# Shaping a nanobody against a DUF1905 domain-containing protein

Target, a DUF1905 domain-containing protein: MQQAYTFDGDLWAYGGEASWVFVTVPSEVSADIRARPRPPRPGFGSLKVGVRVGGTSWSTSIFPDAKSGCYVLPVKKAVRTAERLDDGDTLTVELTLRE

Starting nanobody: EVQLVESGGGVVQPGGSLRLSCAASGFIDYNYVMHWVRQAPGKGPEWVSSIDYESIIILYADSVKGRFTISRDNSKNTLYLQMNSLRPEDTALYYCARTYIDPDDFDPLSRNFDYSSQGTLVTVSS

Co-folded model of the target and the binder:
Amino acid sequence: MQQAYTFDGDLWAYGGEASWVFVTVPSEVSADIRARPRPPRPGFGSLKVGVRVGGTSWSTSIFPDAKSGCYVLPVKKAVRTAERLDDGDTLTVELTLRE
Amino acid sequence: EVQLVESGGGVVQPGGSLRLSCAASGFIDYNYVMHWVRQAPGKGPEWVSSIDYESIIILYADSVKGRFTISRDNSKNTLYLQMNSLRPEDTALYYCARTYIDPDDFDPLSRNFDYSSQGTLVTVSS
Repeated sequence: MQQAYTFDGDLWAYGGEASWVFVTVPSEVSADIRARPRPPRPGFGSLKVGVRVGGTSWSTSIFPDAKSGCYVLPVKKAVRTAERLDDGDTLTVELTLRE
Repeated sequence: EVQLVESGGGVVQPGGSLRLSCAASGFIDYNYVMHWVRQAPGKGPEWVSSIDYESIIILYADSVKGRFTISRDNSKNTLYLQMNSLRPEDTALYYCARTYIDPDDFDPLSRNFDYSSQGTLVTVSS
């Protein structure tokens, strides 16, 4: 069973309107994730995760942000639509590292 | 129309360095992720590295992490791969490729390239 994290974050758009939308994993959570023993074969610097926001759960990856040193979590449009989320909204994220 | 033209391949001794360039002609915007891919003799393509338009999300294959550095210069529409501490197993045809990433679903690990270059040969041998 991998560690679960809960945090709040704001949605932000990459490069402006009609673009990818992320939430930044807070620095203290990102540091804790980096310090954990790696799952076998991480391969790409990204980490596979399970995510819950509101009533929606899905699987994705988190990616290192070279500028901040934090991970970023993509929040796909299907999830934003289901949860009625827009750019700039604050959301509560439950994130589970997957083996 | 988009064309990708790479250069910088050659023969180098183990432990040496090379820098590959990939010049893009045509429109590239922030929804595209650029990649380096290599194909060693007798093997299938192996993804090497990826970089987004703003150079925020940069990814490497485990086999090259710490030795290779991807970068880009958007003012020149040019992608680079700095290859240090080269090994004989790095011998391959190296090409650059481009992926459109759906603005609704960020998935930079997709391998559906819409354009690829022809490739430049890198040979690492004594």

The site combines target strand residues, including F22 and F63, with loops carrying Y14, W20 and K67 and a helix carrying K77. At the start, binder Y30, D52 and E54 gather around target Y14, while binder F106 rests against target W20, F22, F63 and P74.

All structures and binding effects here come from computation rather than measurement. Numbering is sequential along each chain, with no antibody scheme. Each round makes substitutions in the parent sequence, the best binder so far.

## The target's Y14 and D65 region

Round 1. What does E54K do?

Result: E54K ranks higher and enters the parent sequence. Like glutamate, lysine lies against target Y14 and bonds to it through the binder backbone. It adds a hydrogen bond to that tyrosine's backbone, while binder Y30 gains one to the backbone of target G16. Lysine's ability to donate hydrogen bonds may explain the gain.

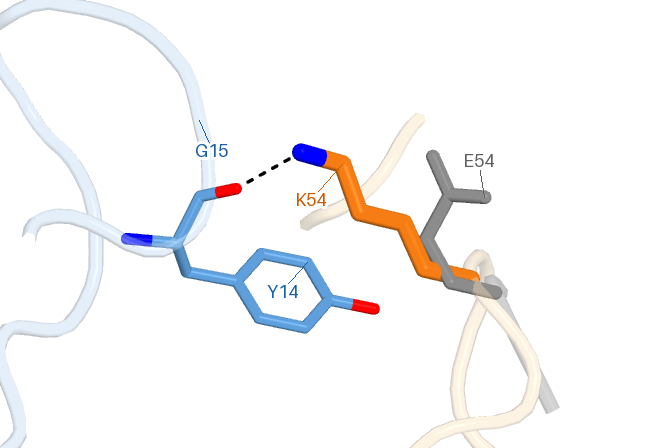
E54K beside target Y14 and G15, with the old side chain gray, the new one orange and target residues blue. These views use one predicted model apiece and draw its polar contacts as dashes; the text follows the consensus of the predictions, so the two can differ.

Round 2. How does I56R fare?

Result: I56R is computed to be favorable and is carried forward. Isoleucine touches target Y14 and D65; arginine instead lies along target W12 and K67 and forms a salt bridge with D65. The backbone bond to target A66 persists. The new interactions apparently outweigh the nearby positive charge of target K67.

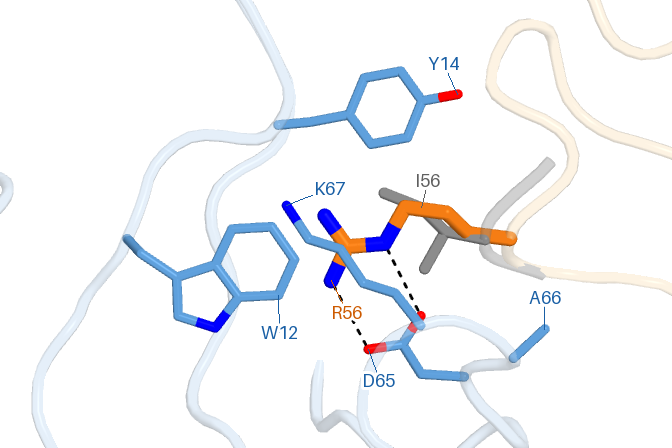
I56R among target W12, Y14, D65, A66 and K67.

## The binder's long loop and position 56

Round 3. What follows from P108W?

Result: P108W ranks about level and is not kept. Tryptophan retains proline's contact with target F63 and reaches target W20, as binder N31 and V33 now do. Binder D102 and D104 lose backbone hydrogen bonds, possibly offsetting those gains.

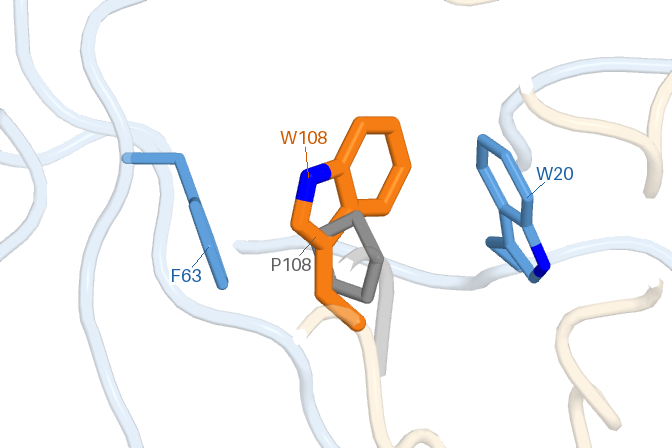
P108W with target W20 and F63.

Round 4. What happens with R56F+F106G?

Result: The pair ranks far lower and is dropped. No reliable bound arrangement emerges, so the new contacts are unknown. The substitutions remove both the charge paired with target D65 and the ring nestled among target W20, F22, F63 and P74. This round cannot separate their effects.

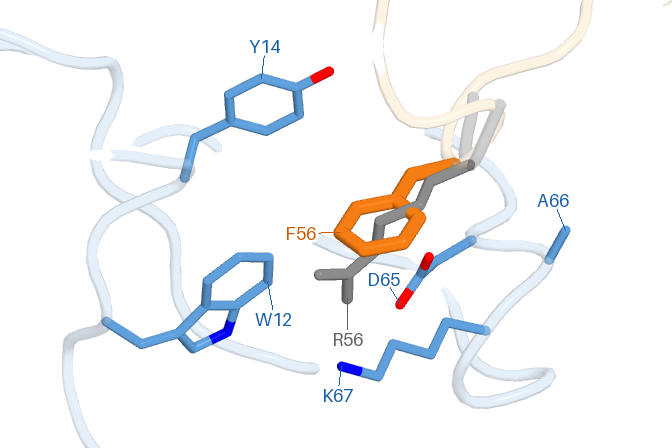
R56F, overlaid on the parent's pose, with target W12, Y14, D65, A66 and K67.

Round 5. How does R111G compare?

Result: R111G leaves the ranking essentially unchanged, and the parent sequence stands. Arginine only grazes target F44 and glycine makes no lasting contact, suggesting a peripheral position.

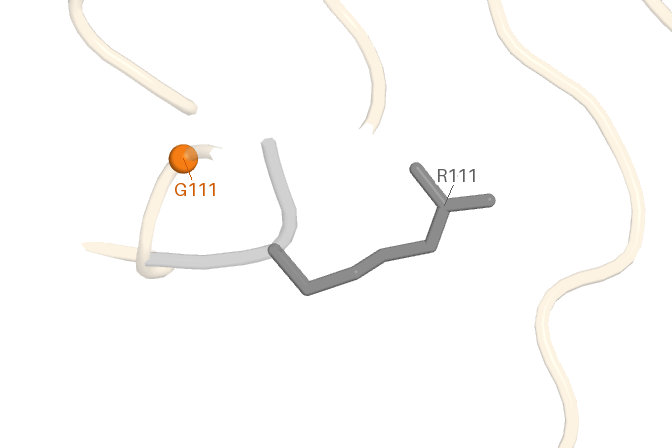
R111G, with the old binder overlaid on the new pose and no target residue near enough to draw.

## Across the target's aromatic surface

Round 6. What does D52V do?

Result: D52V is computed to be strongly unfavorable, so aspartate stays. Valine touches target Y14 and W20 but cannot supply aspartate's hydrogen bond to Y14. Binder K54 also loses its bonds to that tyrosine. A polar network seems to unravel, despite a new salt bridge between binder D104 and target K77.

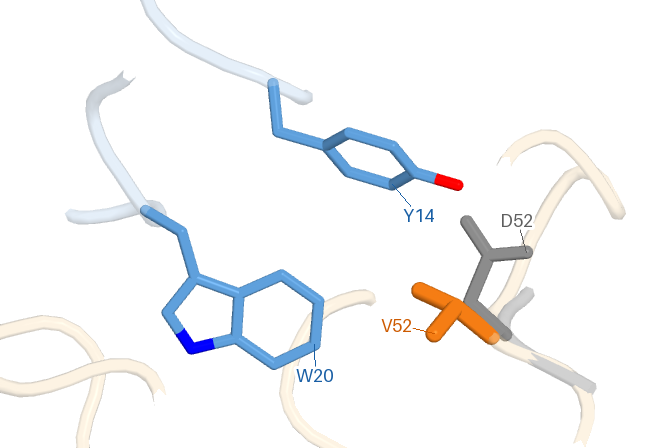
D52V beside target Y14 and W20.

Round 7. Where does L59V rank?

Result: L59V ranks lower and is set aside. Leucine spans target G45, F63 and P64, whereas valine reaches only G45. The shorter side chain probably leaves this nonpolar patch less well covered.

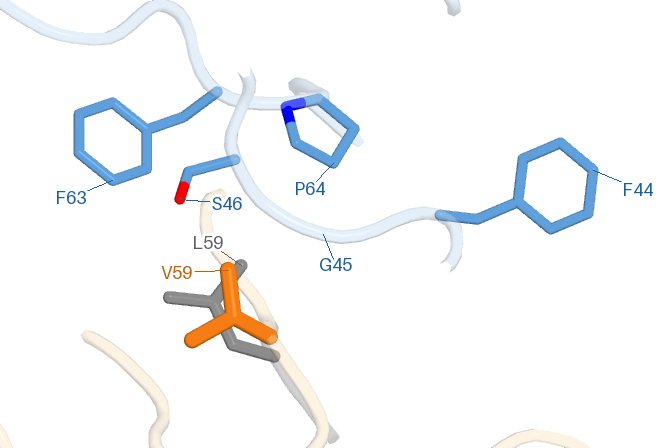
L59V with target F44, G45, S46, F63 and P64.

Round 8. What comes of D102E?

Result: D102E is computed to be roughly neutral and is not adopted. Either residue bonds to target W20 through the binder backbone, which may explain why side-chain length matters little despite shifting contacts elsewhere.

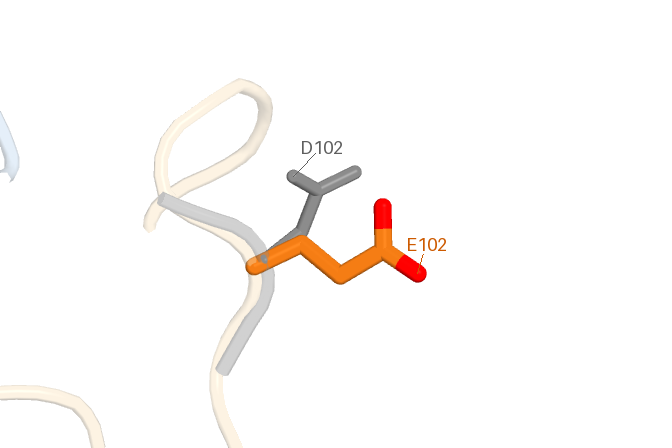
D102E, with no target residue near enough to draw.

## Between target Y14 and K67

Round 9. How does K54G+R56I fare?

Result: This variant ranks far below the parent sequence and is discarded. Of lysine's contacts with target Y14, glycine keeps only the bond made by its own backbone. Isoleucine touches target Y14 but loses arginine's contacts, including those with target D65 and A66. Both substitutions may contribute.

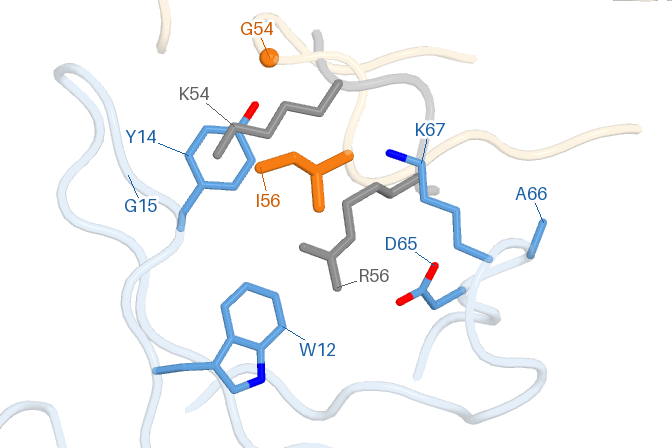
K54G+R56I among target W12, Y14, G15, D65, A66 and K67.

Round 10. What about K54F+I57F?

Result: Together they are computed to be unfavorable, and neither is kept. Binder F54 loses lysine's bond to the backbone of target Y14. Binder F57 keeps isoleucine's contacts with target F22 and F63 and adds Y14, D65 and V72, while binder L59 loses target G45 and F63. Either lost bonding or crowding could be responsible.

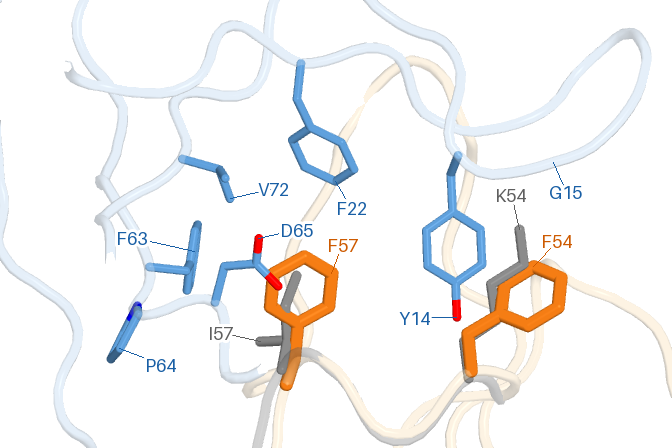
K54F+I57F with target Y14, F22, F63, D65 and V72.

Round 11. What does R56F do alone?

Result: R56F ranks lower, so arginine remains. The ring contacts target W12, Y14, D65 and V72, and the backbone bond to A66 survives, but the salt bridge disappears. Charge pairing seems to suit this position better than nonpolar bulk. The steeper fall in round 4 suggests that F106G does additional harm.

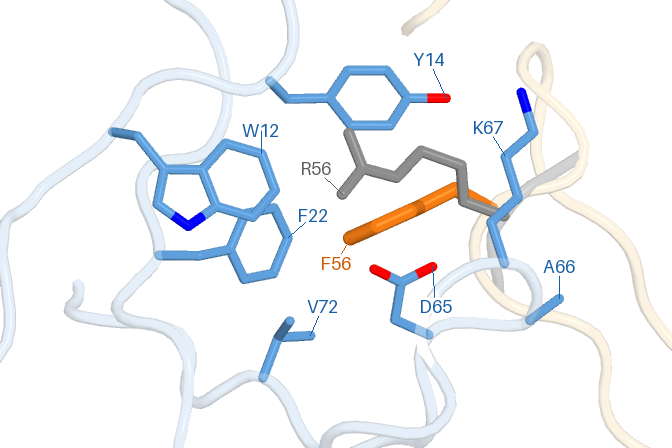
R56F among target W12, Y14, D65, A66, K67 and V72.

Round 12. How does D52L compare?

Result: D52L ranks much lower and is rejected. Like valine, leucine meets target Y14 and W20 without aspartate's hydrogen bond, and binder Y30 loses touch with target Y14. Both nonpolar replacements point to a need for a polar partner here.

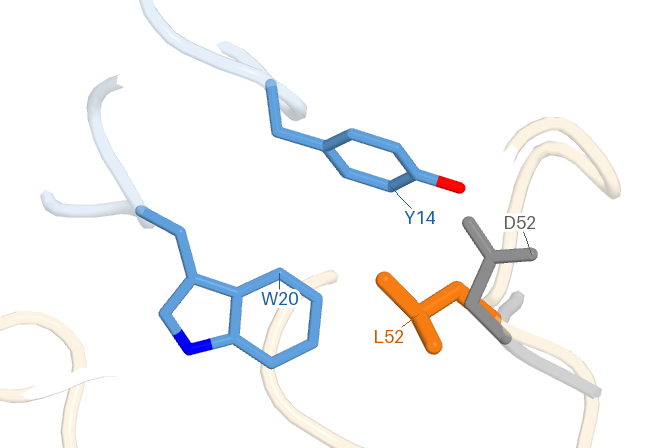
D52L beside target Y14 and W20.

## The target's Y14 loop and K77 helix

Round 13. What follows from Y30P?

Result: The ranking hardly moves with Y30P, and tyrosine stays. Tyrosine contacts target Y14, G15 and S19 and bonds to the G16 backbone, while proline merely brushes target W20. Binder N31 gains contact with target W20, but the contacts do not readily explain this tolerance.

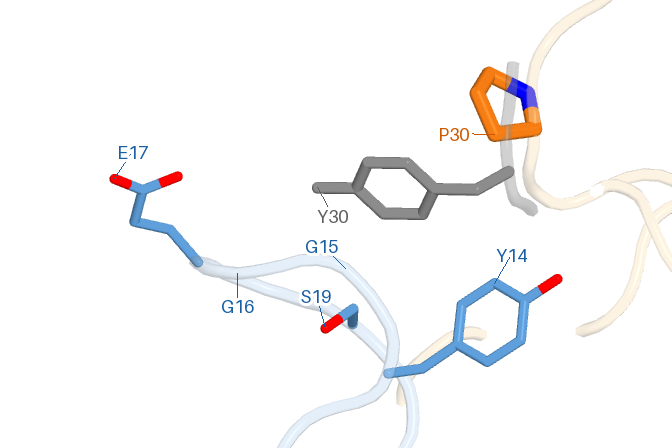
Y30P with target Y14, G15, G16, E17 and S19.

Round 14. What does D104P do?

Result: D104P is computed to make little difference and is not retained. Proline still leans on target K77 but loses aspartate's backbone bond to it. Binder D105 gains a bond to the same residue's backbone, perhaps compensating.

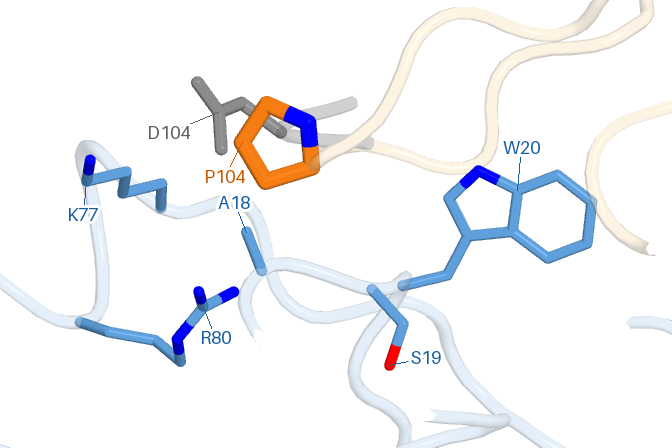
D104P with target A18, S19, W20, K77 and R80.

Round 15. Where does Y53F rank?

Result: Y53F roughly ties with the parent sequence, which stays unchanged. Both residues use their backbone to bond to target Y14, so the binder's hydroxyl appears dispensable.

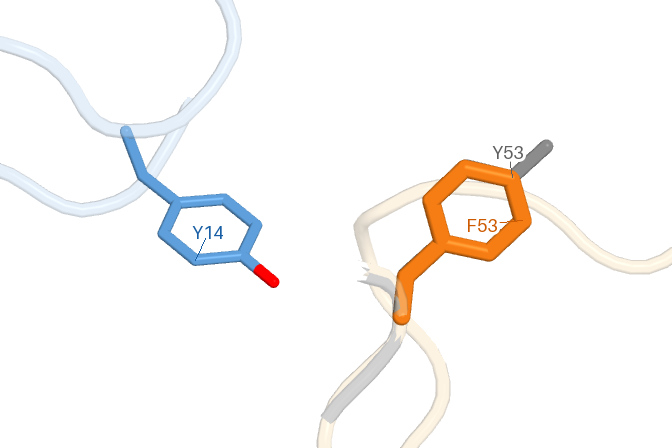
Y53F beside target Y14.

## Target W20, F44 and their surroundings

Round 16. What happens with P108W+L109Y?

Result: The pair ranks higher and becomes the parent sequence. Binder W108 keeps proline's contact with target F63 and adds W20, which binder N31, V33 and D52 also engage. Binder Y109 preserves leucine's contacts with target F44 and F63 and adds a hydrogen bond to target S46. Since P108W alone is neutral, the gain seems to need L109Y, by itself or in cooperation with tryptophan.

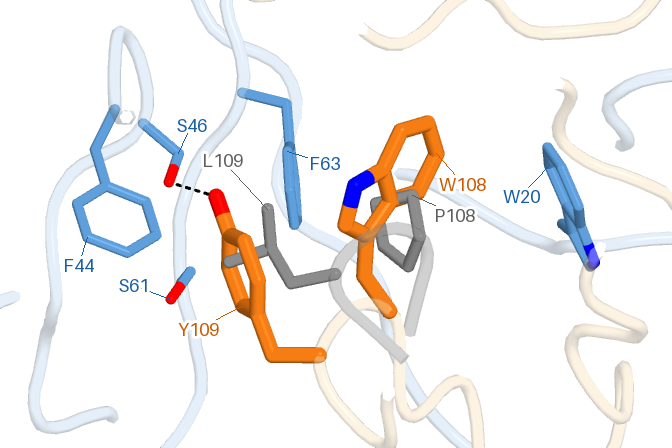
P108W+L109Y among target W20, F44, S46, S61 and F63.

Round 17. How does Y30G+N31G fare?

Result: This combination is computed to be unfavorable and is dropped. Binder position 30 loses its hold on target Y14, G15 and G16. Position 31 trades a hydrogen bond to target W20 for faint contact with A18 and W20. Given the tolerance of Y30P, losing asparagine or adding flexibility may matter, but neither is isolated.

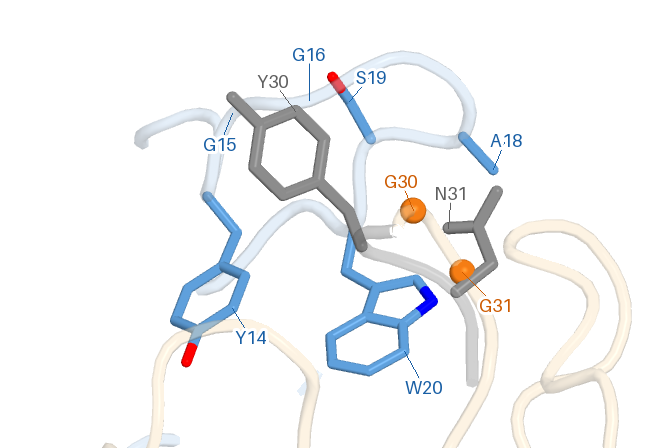
Y30G+N31G with target Y14, G15, G16, A18, S19 and W20.

Round 18. What comes of Y109I?

Result: Y109I ranks lower, leaving tyrosine in place. Isoleucine only skims target S61, giving up contact with target F44 and F63 and the bond to S46. Leucine also reaches both rings, so side-chain shape probably matters alongside the hydroxyl.

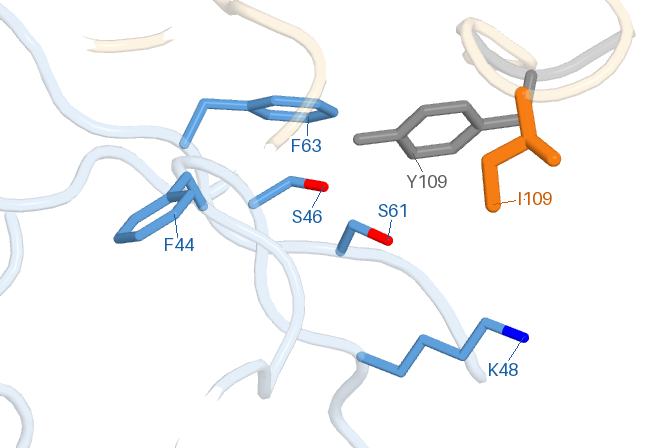
Y109I with target F44, S46, K48, S61 and F63.

Round 19. What does K54F do alone?

Result: K54F is computed to be unfavorable, and lysine is retained. Phenylalanine still rests on target Y14, but this position's hydrogen bonds vanish. As with glutamate and glycine, the missing side-chain donor is a plausible cause.

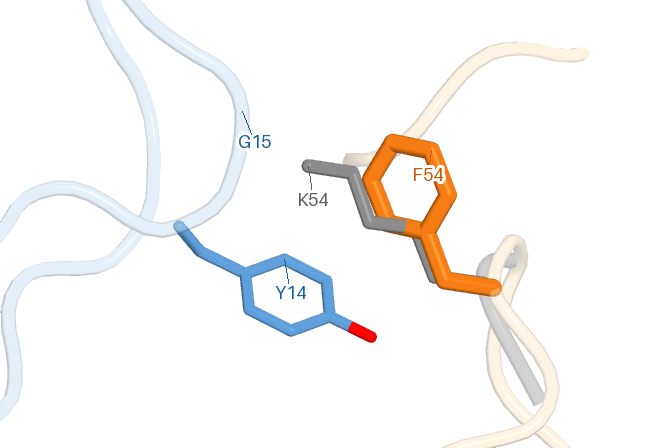
K54F beside target Y14 and G15.

## The whole interface

The best design comes from round 16, carries E54K+I56R+P108W+L109Y and ranks far higher than the start. Its interface is predicted with confidence.

Final nanobody: EVQLVESGGGVVQPGGSLRLSCAASGFIDYNYVMHWVRQAPGKGPEWVSSIDYKSRIILYADSVKGRFTISRDNSKNTLYLQMNSLRPEDTALYYCARTYIDPDDFDWYSRNFDYSSQGTLVTVSS

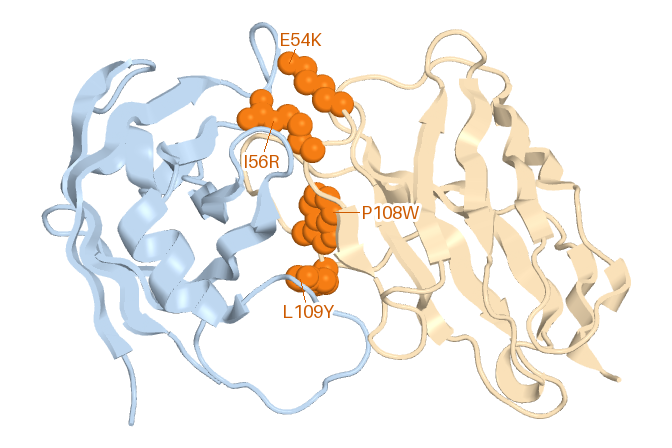
The final complex, with the target pale blue, the binder pale orange and side chains that differ from the start as orange spheres.

## What this target wants from a binder

Around target Y14, the predictions favor polar partners: aspartate at binder position 52 and a long hydrogen-bond donor, lysine, at 54. At binder position 56 they favor arginine, paired with target D65.

Around target W20, F44 and F63, they favor side chains with reach: leucine at binder position 59, probably phenylalanine at 106, and tyrosine at 109, which also bonds to target S46. Tryptophan fits at 108, though it shows no benefit alone. The single substitutions tried at binder positions 30, 53, 102, 104 and 111 change little.

The predictions argue against nonpolar replacements at binder positions 52, 54 and 56, shorter branched side chains at 59 and 109, paired glycines at 30 and 31, and probably glycine at 106.